# Designing a nanobody against a bacterial CdiI immunity protein

The starting design is a nanobody that meets its target, a bacterial CdiI immunity protein domain-containing protein, with all three CDR loops. CDR1 and CDR2 present arginines to acidic side chains, while CDR3 rests against a partly aromatic helical surface.

Target sequence: MTRDETVIGECLRTAVEGPFFPDGELHTLLGLFREELAAVLEAWPTFHDVETQRDAVNGTLNNLLNHPHAEWASWPRYISAAPEEVAAVYERWWSANARAD

Starting nanobody: DVQLVESGGGLVQAGGSLRLSCAASGFTFSRARVYWGRQAPGKGREWVSDIRRTGGYTYYASSVKGRFTISRDNAKNTLYLQMNNLKPEDTALYYCVKRTDLFFGVEEVWGQGTQVTVSS

Predicted complex (target, then binder):
Amino acid sequence: MTRDETVIGECLRTAVEGPFFPDGELHTLLGLFREELAAVLEAWPTFHDVETQRDAVNGTLNNLLNHPHAEWASWPRYISAAPEEVAAVYERWWSANARAD
Amino acid sequence: DVQLVESGGGLVQAGGSLRLSCAASGFTFSRARVYWGRQAPGKGREWVSDIRRTGGYTYYASSVKGRFTISRDNAKNTLYLQMNNLKPEDTALYYCVKRTDLFFGVEEVWGQGTQVTVSS
């Protein structure tokens, strides 16, 4: 896997297993369910449902960076890349995967 | 222009049934994420039921599981919610919601809603 894919994989694992998205907020924030995120993570960087994979990656990266979670102190325990590096990864990923809607 | 028009609400006795419809236009429905949400008086919005684009997977809030059934007809651009065994706590304005994820953002388009009132 590339460095960017490794970072995204850490973020997906953090979304599934970490404290950032409690069950009561998960659908509001991501529009997805934990079992869907877990399936995307397990198959990462591939997945048979490209649209669900895209939704999972985008929702995860957006909300880790942009949602006012109270877990910034926990970040280094879950994600080796600093938030600034994750933001750069997200921008590159979006540029490569943006939908033309 | 994106439009979501909910219908099928009304006043019903506890234990009764209603079927909600959402007629969608202005976008490619078969590729869209759409779900049912509701807002009870004096409370925040909550999701109720969600369905994947193909209709193959359905999801329900714990408060409605076993009583509500979501479906979609991509050929008719319509989302449905069958509500059985209705309870007073189901009283709310029910909305069809289209969700689109953006870079550092989310756009949700909500319809006008259809009122469901369940009397005891």

Nothing here is measured: the structures and binding outcomes are all computed predictions. Numbering is sequential along each chain and follows no antibody scheme. Each round mutates the current lead, the best nanobody so far.

## CDR3 and its neighbours

What is the outcome of F103I, at a CDR3 ring lying against target Y90, E91 and W94? Predicted binding is impaired, and the starting design stays. Isoleucine touches the same three residues, but some contacts elsewhere go, including binder Y35 with target H27. A broad ring probably covers this aromatic patch better than a small branched side chain.

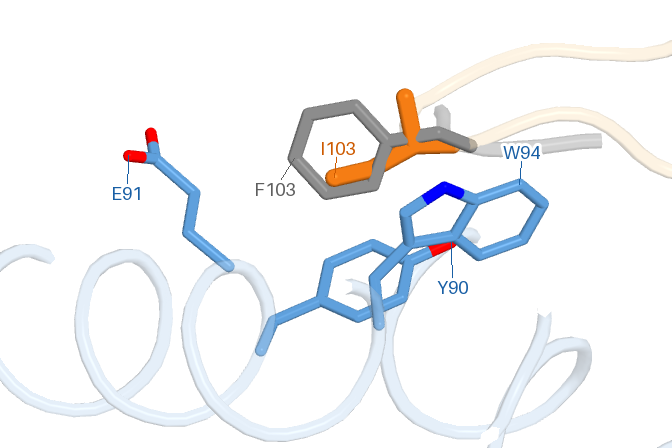
F103I beside target Y90, E91 and W94, with the old side chain gray, the new one orange and target residues blue. Each close-up shows one of several predicted models, with close polar atoms joined by dashes; the description keeps to bonds found in a majority of the models.

Does G105Y, at a glycine that only grazes target N62, weaken or strengthen modelled binding? It strengthens predicted binding and is carried forward. Tyrosine also just brushes N62, but the backbones of binder D101 and F104 gain hydrogen bonds to target N58 and N66, respectively. The benefit may come from a change in how the loop sits.

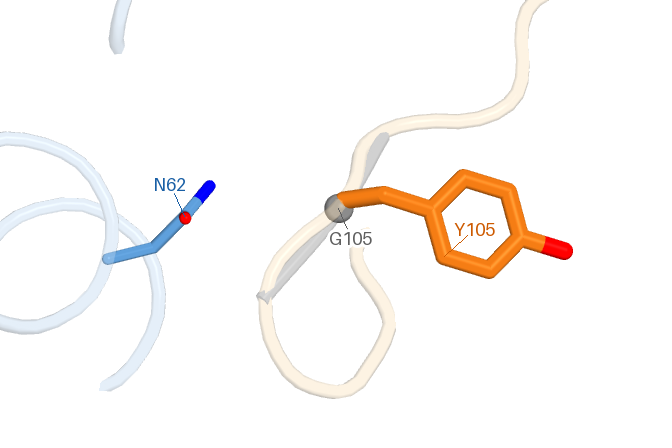
G105Y beside target N62.

Would one expect weaker binding from R31E+Y35R+Y59I+L102D? In the current lead, R31 lies near target R99, Y35 touches target H27, Y59 meets target F33 and E36, and L102 contacts target N58, Y90 and W94. Yes, far weaker binding is expected. Binder positions 35 and 59 lose their hold on H27 and E36, and position 102 loses its backbone bond to Y90. These losses may add up, but none is isolated.

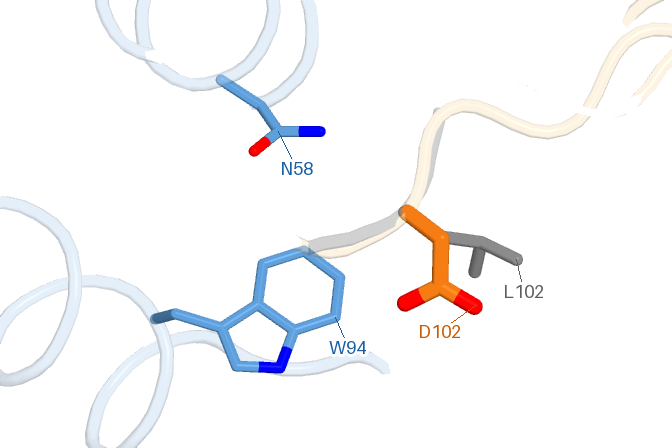
L102D beside target N58 and W94.

How does F103L fare, replacing the ring against target Y90, E91 and W94? Modelled binding is impaired. Leucine keeps those neighbours, but the nanobody shifts, and its R33 trades hydrogen bonds with the backbone of target L30 and G31 for ones with H27 and T28. In this setting, the ring seems to help seat the binder.

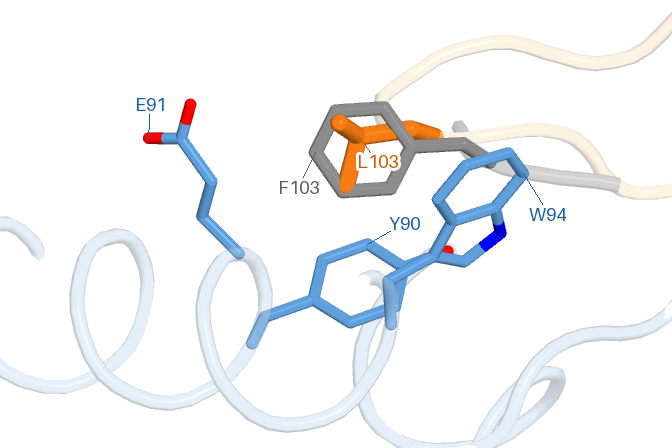
F103L beside target Y90, E91 and W94.

Is computed binding stronger or weaker with D101L+F103L+F104W? Binder D101 bonds through its backbone to target N58, F103 covers the aromatic patch, and F104 rests on target L65, N66 and Y90. Binding is predicted to be weaker. The pose shifts, with L101 against target N58 and N62, and W104 against target A87 and E91. Losing position 104's backbone bonds to N66 and Y90 may contribute.

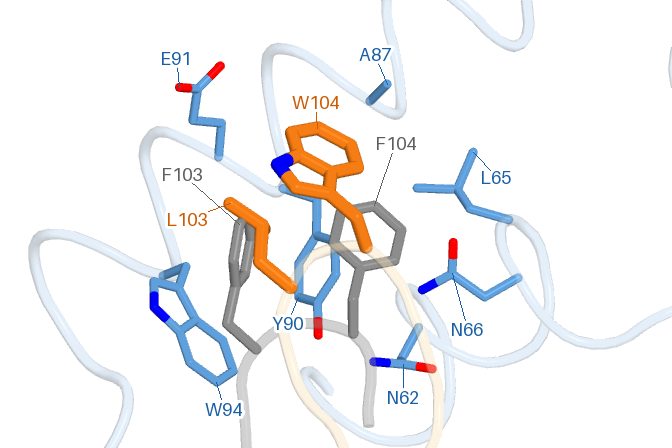
F103L+F104W among target L65, N66, A87, Y90, E91 and W94.

## The acidic surface and the aromatic patch

Is R33L+R52G+Y59R+F103S expected to bind less well than the current lead? Binder R33 forms a salt bridge with target D55, R52 and Y59 engage target E36, and F103 meets the aromatic patch. Yes, far weaker binding is predicted, and the variant cannot be placed reliably. Removing two salt bridges and two rings at once is a plausible cause.

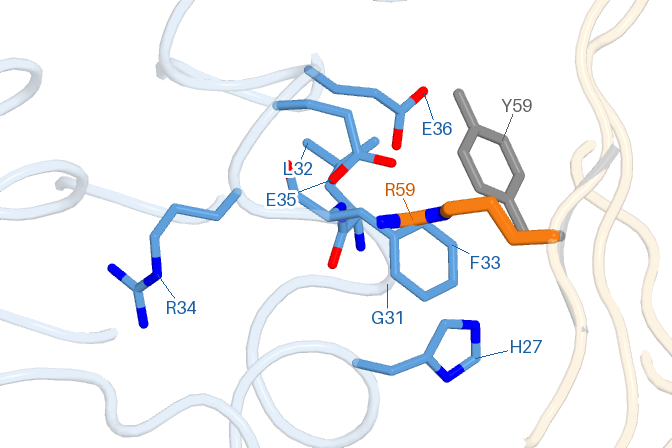
Y59R laid onto the earlier design's pose, near target H27, F33 and E36.

What comes of R31K+R53P+Y105G? Binder R31 sits near the like charge of target R99, R53 touches target E51 and pairs with target D55, and Y105 grazes target N62. Computed binding is greatly impaired, with no dependable pose. Proline removes a positive charge and restricts the backbone, which might unsettle CDR2, though its share is unknown.

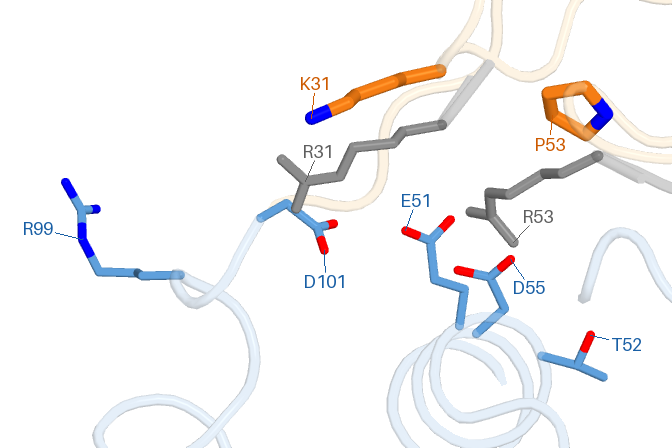
R31K+R53P near target E51, D55 and R99.

Does R31K+R53P+F103L+Y105G, which also replaces the ring on target Y90, E91 and W94, strengthen or weaken modelled binding? It greatly weakens predicted binding. Binder K31 and P53 make no lasting contact, while L103 stays on the patch and the G105 backbone bonds to target N62. Binder R52 picks up target D55, apparently without making up for the losses.

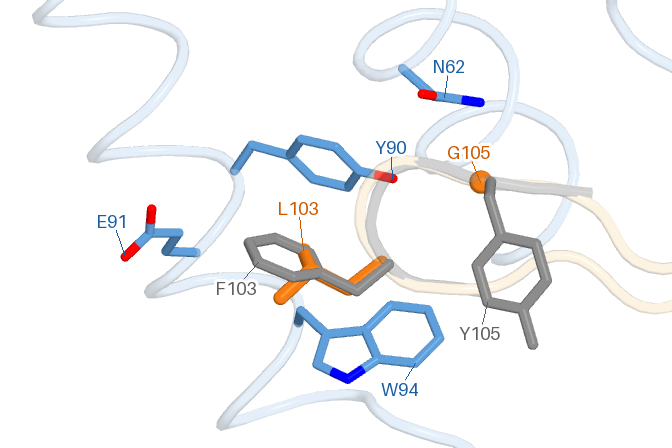
F103L+Y105G beside target N62, Y90, E91 and W94.

Would one expect poorer binding from R53P+L102R+F103L? Binder R53 engages target E51 and D55, L102 bonds through its backbone to target N58 and Y90, and both L102 and F103 touch target W94. Yes, weaker binding is expected. P53 loses both acidic partners, while R102 gains a salt bridge to target D101 and L103 keeps its neighbours. The new charge pair may offset only part of the cost.

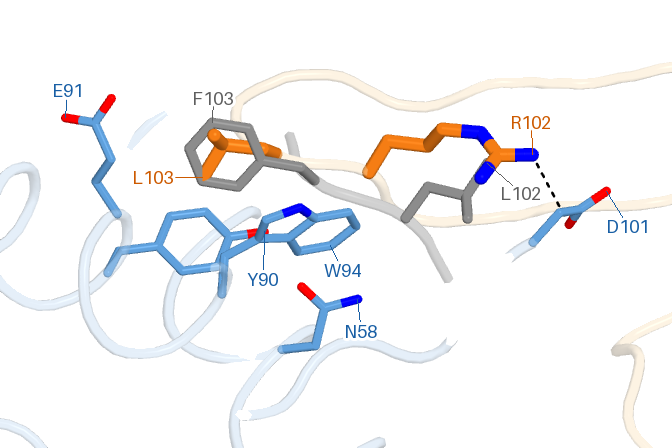
L102R+F103L beside target N58, Y90, E91, W94 and D101.

What is the effect of D50Y+Y59P+D101F? Binder D50 hydrogen-bonds to target H27, Y59 to target E36, and the D101 backbone to target N58. Predicted binding is severely impaired, and no trustworthy pose emerges. Two bulky rings and a proline might disturb the fit, but there are no contacts to confirm this.

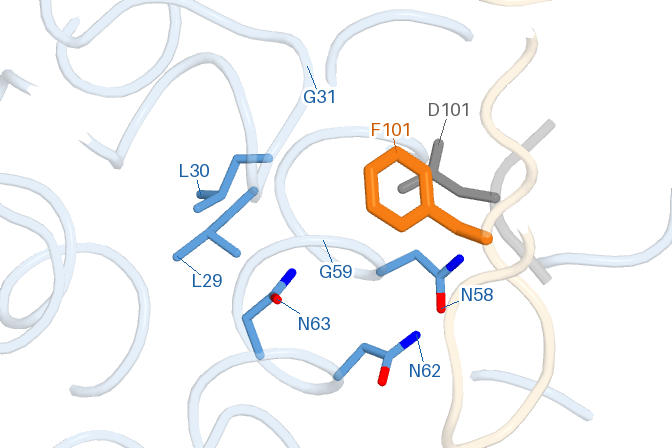
D101F near target L30, G31, N58 and N62.

## CDR2 and CDR3 together

Does G55T+F103L+F104W weaken or strengthen predicted binding? Binder G55 has no stable contact, F103 lies on the aromatic patch, and F104 meets target L65, N66 and Y90. The combination strengthens modelled binding, and all three mutations join G105Y in the current lead.

W104 keeps the backbone bonds to target N66 and Y90, reaches target A87, and adds a hydrogen bond to target E91, plausibly through the ring NH that phenylalanine lacks. T55 only skims target D49, but binder T54 now hydrogen-bonds to it. The same two CDR3 mutations fare worse alongside D101L, so their value seems to depend on context.

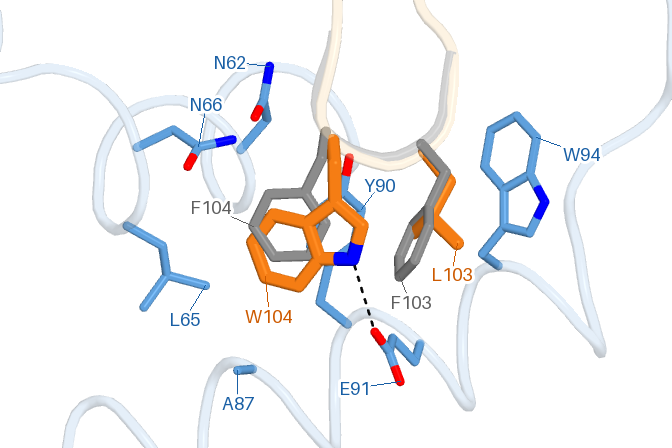
F103L+F104W among target L65, N66, A87, Y90, E91 and W94.

Is R52S+R53E+R99G+L103V predicted to bind less well? Binder R52 pairs with target E36, R53 pairs with target E51 and D55, binder R99 bonds to the backbone of target T28 and L29, and L103 covers the aromatic patch. Yes, far weaker binding is expected, without a reliable pose. Removing three arginines and adding an acid probably spoils the charge match.

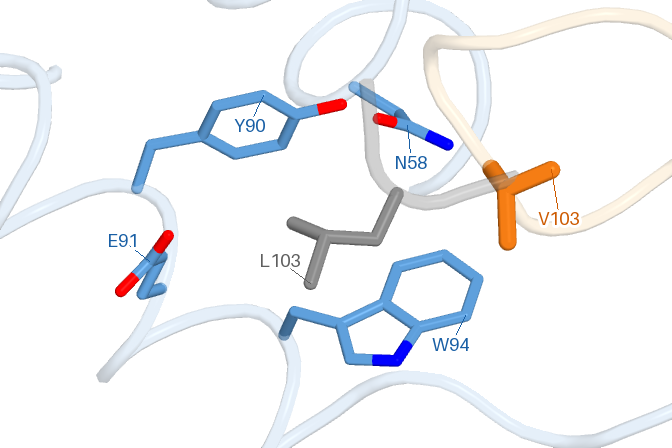
L103V laid onto the earlier design's pose, near target N58, Y90, E91 and W94.

How does Y35Q+D101L+W104Y turn out? Binder Y35 touches target H27, the D101 backbone bonds to target N58, and W104 spans target L65, A87, Y90 and E91. Computed binding is greatly impaired, and the placement is uncertain. Tyrosine may fill tryptophan's site less fully, but either other mutation could be responsible.

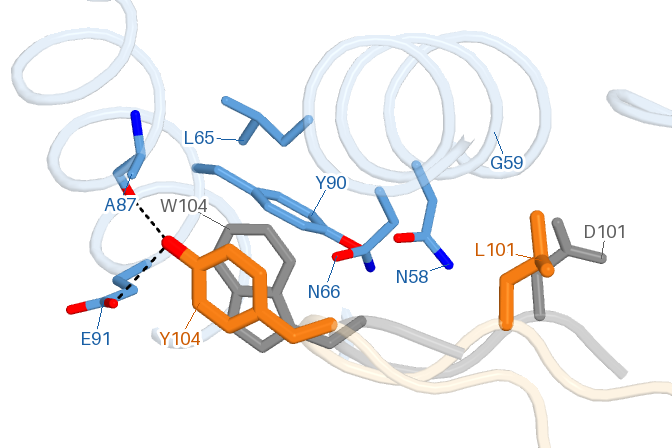
D101L+W104Y near target N58, L65, N66, A87, Y90 and E91.

## The arginines of CDR1 and CDR2

Does modelled binding tighten or loosen with R31K+D50M+R53N? Binder R31 pairs with target E51, D50 contacts target H27 and F33, and R53 pairs with target E51 and D55. Binding is predicted to loosen greatly. K31 and M50 hardly reach the target, and N53 offers E51 only a hydrogen bond. The lost salt bridges and the lost bond to H27 are likely contributors.

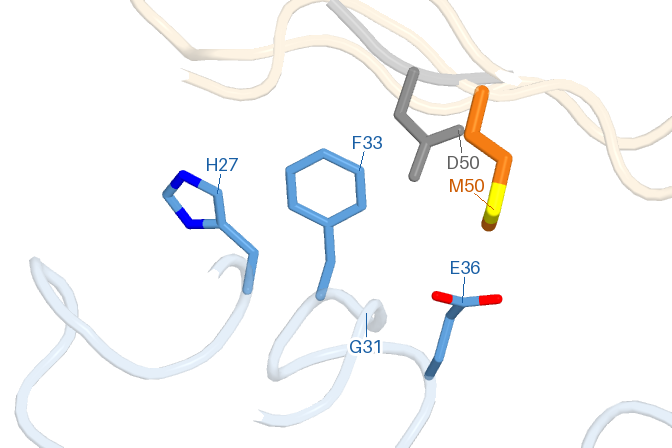
D50M near target H27, G31, F33 and E36.

Would one expect weaker binding from R33A, at an arginine that pairs with target D55 and bonds to the backbone of target L30 and G31? Yes, far weaker binding is expected. Alanine makes no lasting contact, and little else changes. This single mutation suggests that arginine's reach, charge and hydrogen-bond donors make it an anchor.

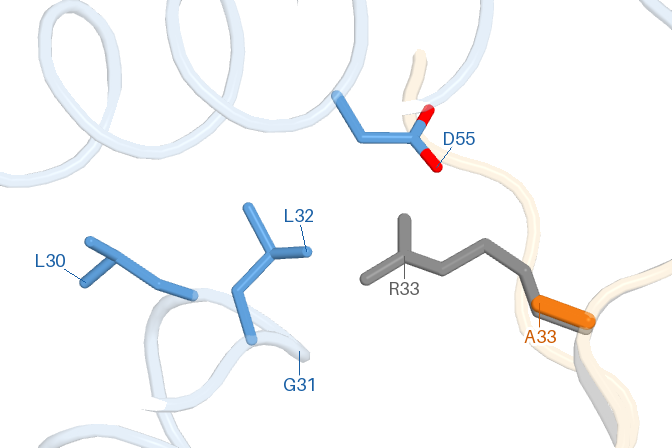
R33A beside target L30, G31, L32 and D55.

## Around target N58

What does L102R do, at a leucine that touches target W94 and bonds through its backbone to target N58 and Y90? It impairs predicted binding. Arginine keeps both backbone bonds but leaves W94, so lost nonpolar packing is a likely cost.

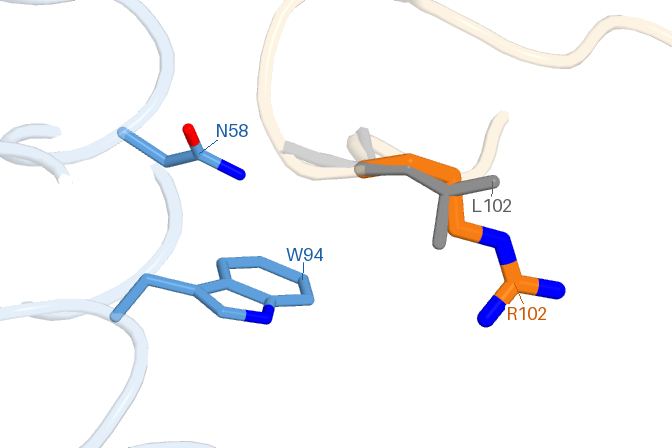
L102R beside target N58 and W94.

Does D101L, at an aspartate whose backbone bonds to target N58, weaken or strengthen predicted binding? It greatly weakens modelled binding. Leucine lies against target D55 and N58 without that bond. Binder R33 loses its bond to target L30 and its packing against D55, so the leucine may fit poorly in this version of the loop.

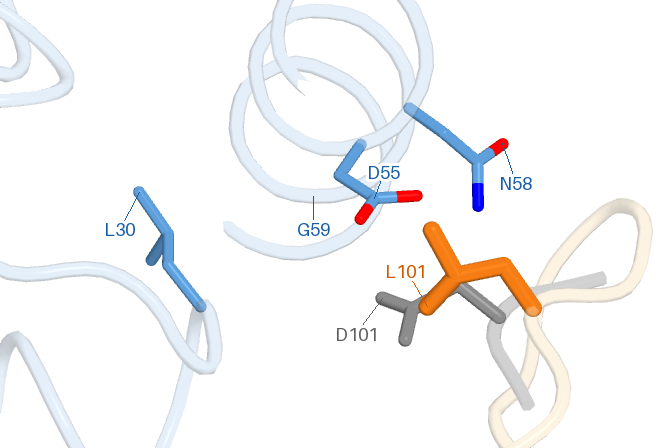
D101L beside target L30, D55, N58 and G59.

Is T54E+D101L+L102R+Y105G expected to bind less well than the current lead? Binder T54 contacts target D49 and E51, the D101 and L102 backbones bond to target N58, L102 also meets target Y90 and W94, and Y105 grazes target N62. No, better binding is predicted, and all four mutations are kept.

L101 now nestles among target R54, D55, N58 and W94, the R102 and G105 backbones bond to N58, and E54 touches target D49. Glycine may let the loop settle so that L101 takes over the W94 contact, but no mutation can be credited alone. Binder R33 loses the same contacts as with D101L by itself, so those losses do not explain the opposite outcomes.

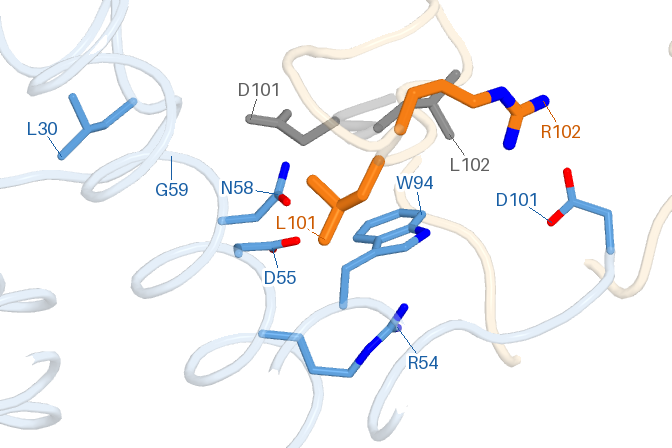
D101L+L102R among target R54, D55, N58, W94 and D101.

## The whole interface

The best design carries T54E+G55T+D101L+L102R+F103L+F104W, with glycine restored at position 105. It is predicted to bind far better than the starting design, and its interface is modelled with confidence.

Final nanobody: DVQLVESGGGLVQAGGSLRLSCAASGFTFSRARVYWGRQAPGKGREWVSDIRRETGYTYYASSVKGRFTISRDNAKNTLYLQMNNLKPEDTALYYCVKRTLRLWGVEEVWGQGTQVTVSS

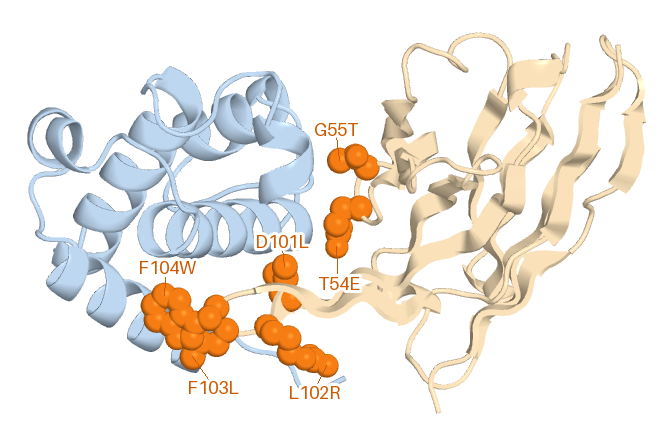
The final complex, with the target pale blue, the binder pale orange and side chains that differ from the start as orange spheres.

What does this target want from a binder? The predictions favor arginines at binder positions 33, 52 and 53, facing target E36, E51 and D55. The evidence is clearest for R33, since the others change only in combinations. Nearby, the best design keeps aromatic W47 and Y59 against target F33.

In CDR3, the predictions favor a hydrophobic residue at 103 against target Y90, E91 and W94, a large aromatic at 104 reaching target L65 and A87, and backbone hydrogen bonds to target N58 and Y90. Phenylalanine does best at 103 in single comparisons, while leucine serves alongside T55 and W104.

The predictions argue against stripping the arginines that face the acidic surface, and every variant with a proline introduced into CDR2 fares worse. Binder L101 and R102 are each disfavored alone, yet favored together with E54 and G105, so these positions are best judged as a set.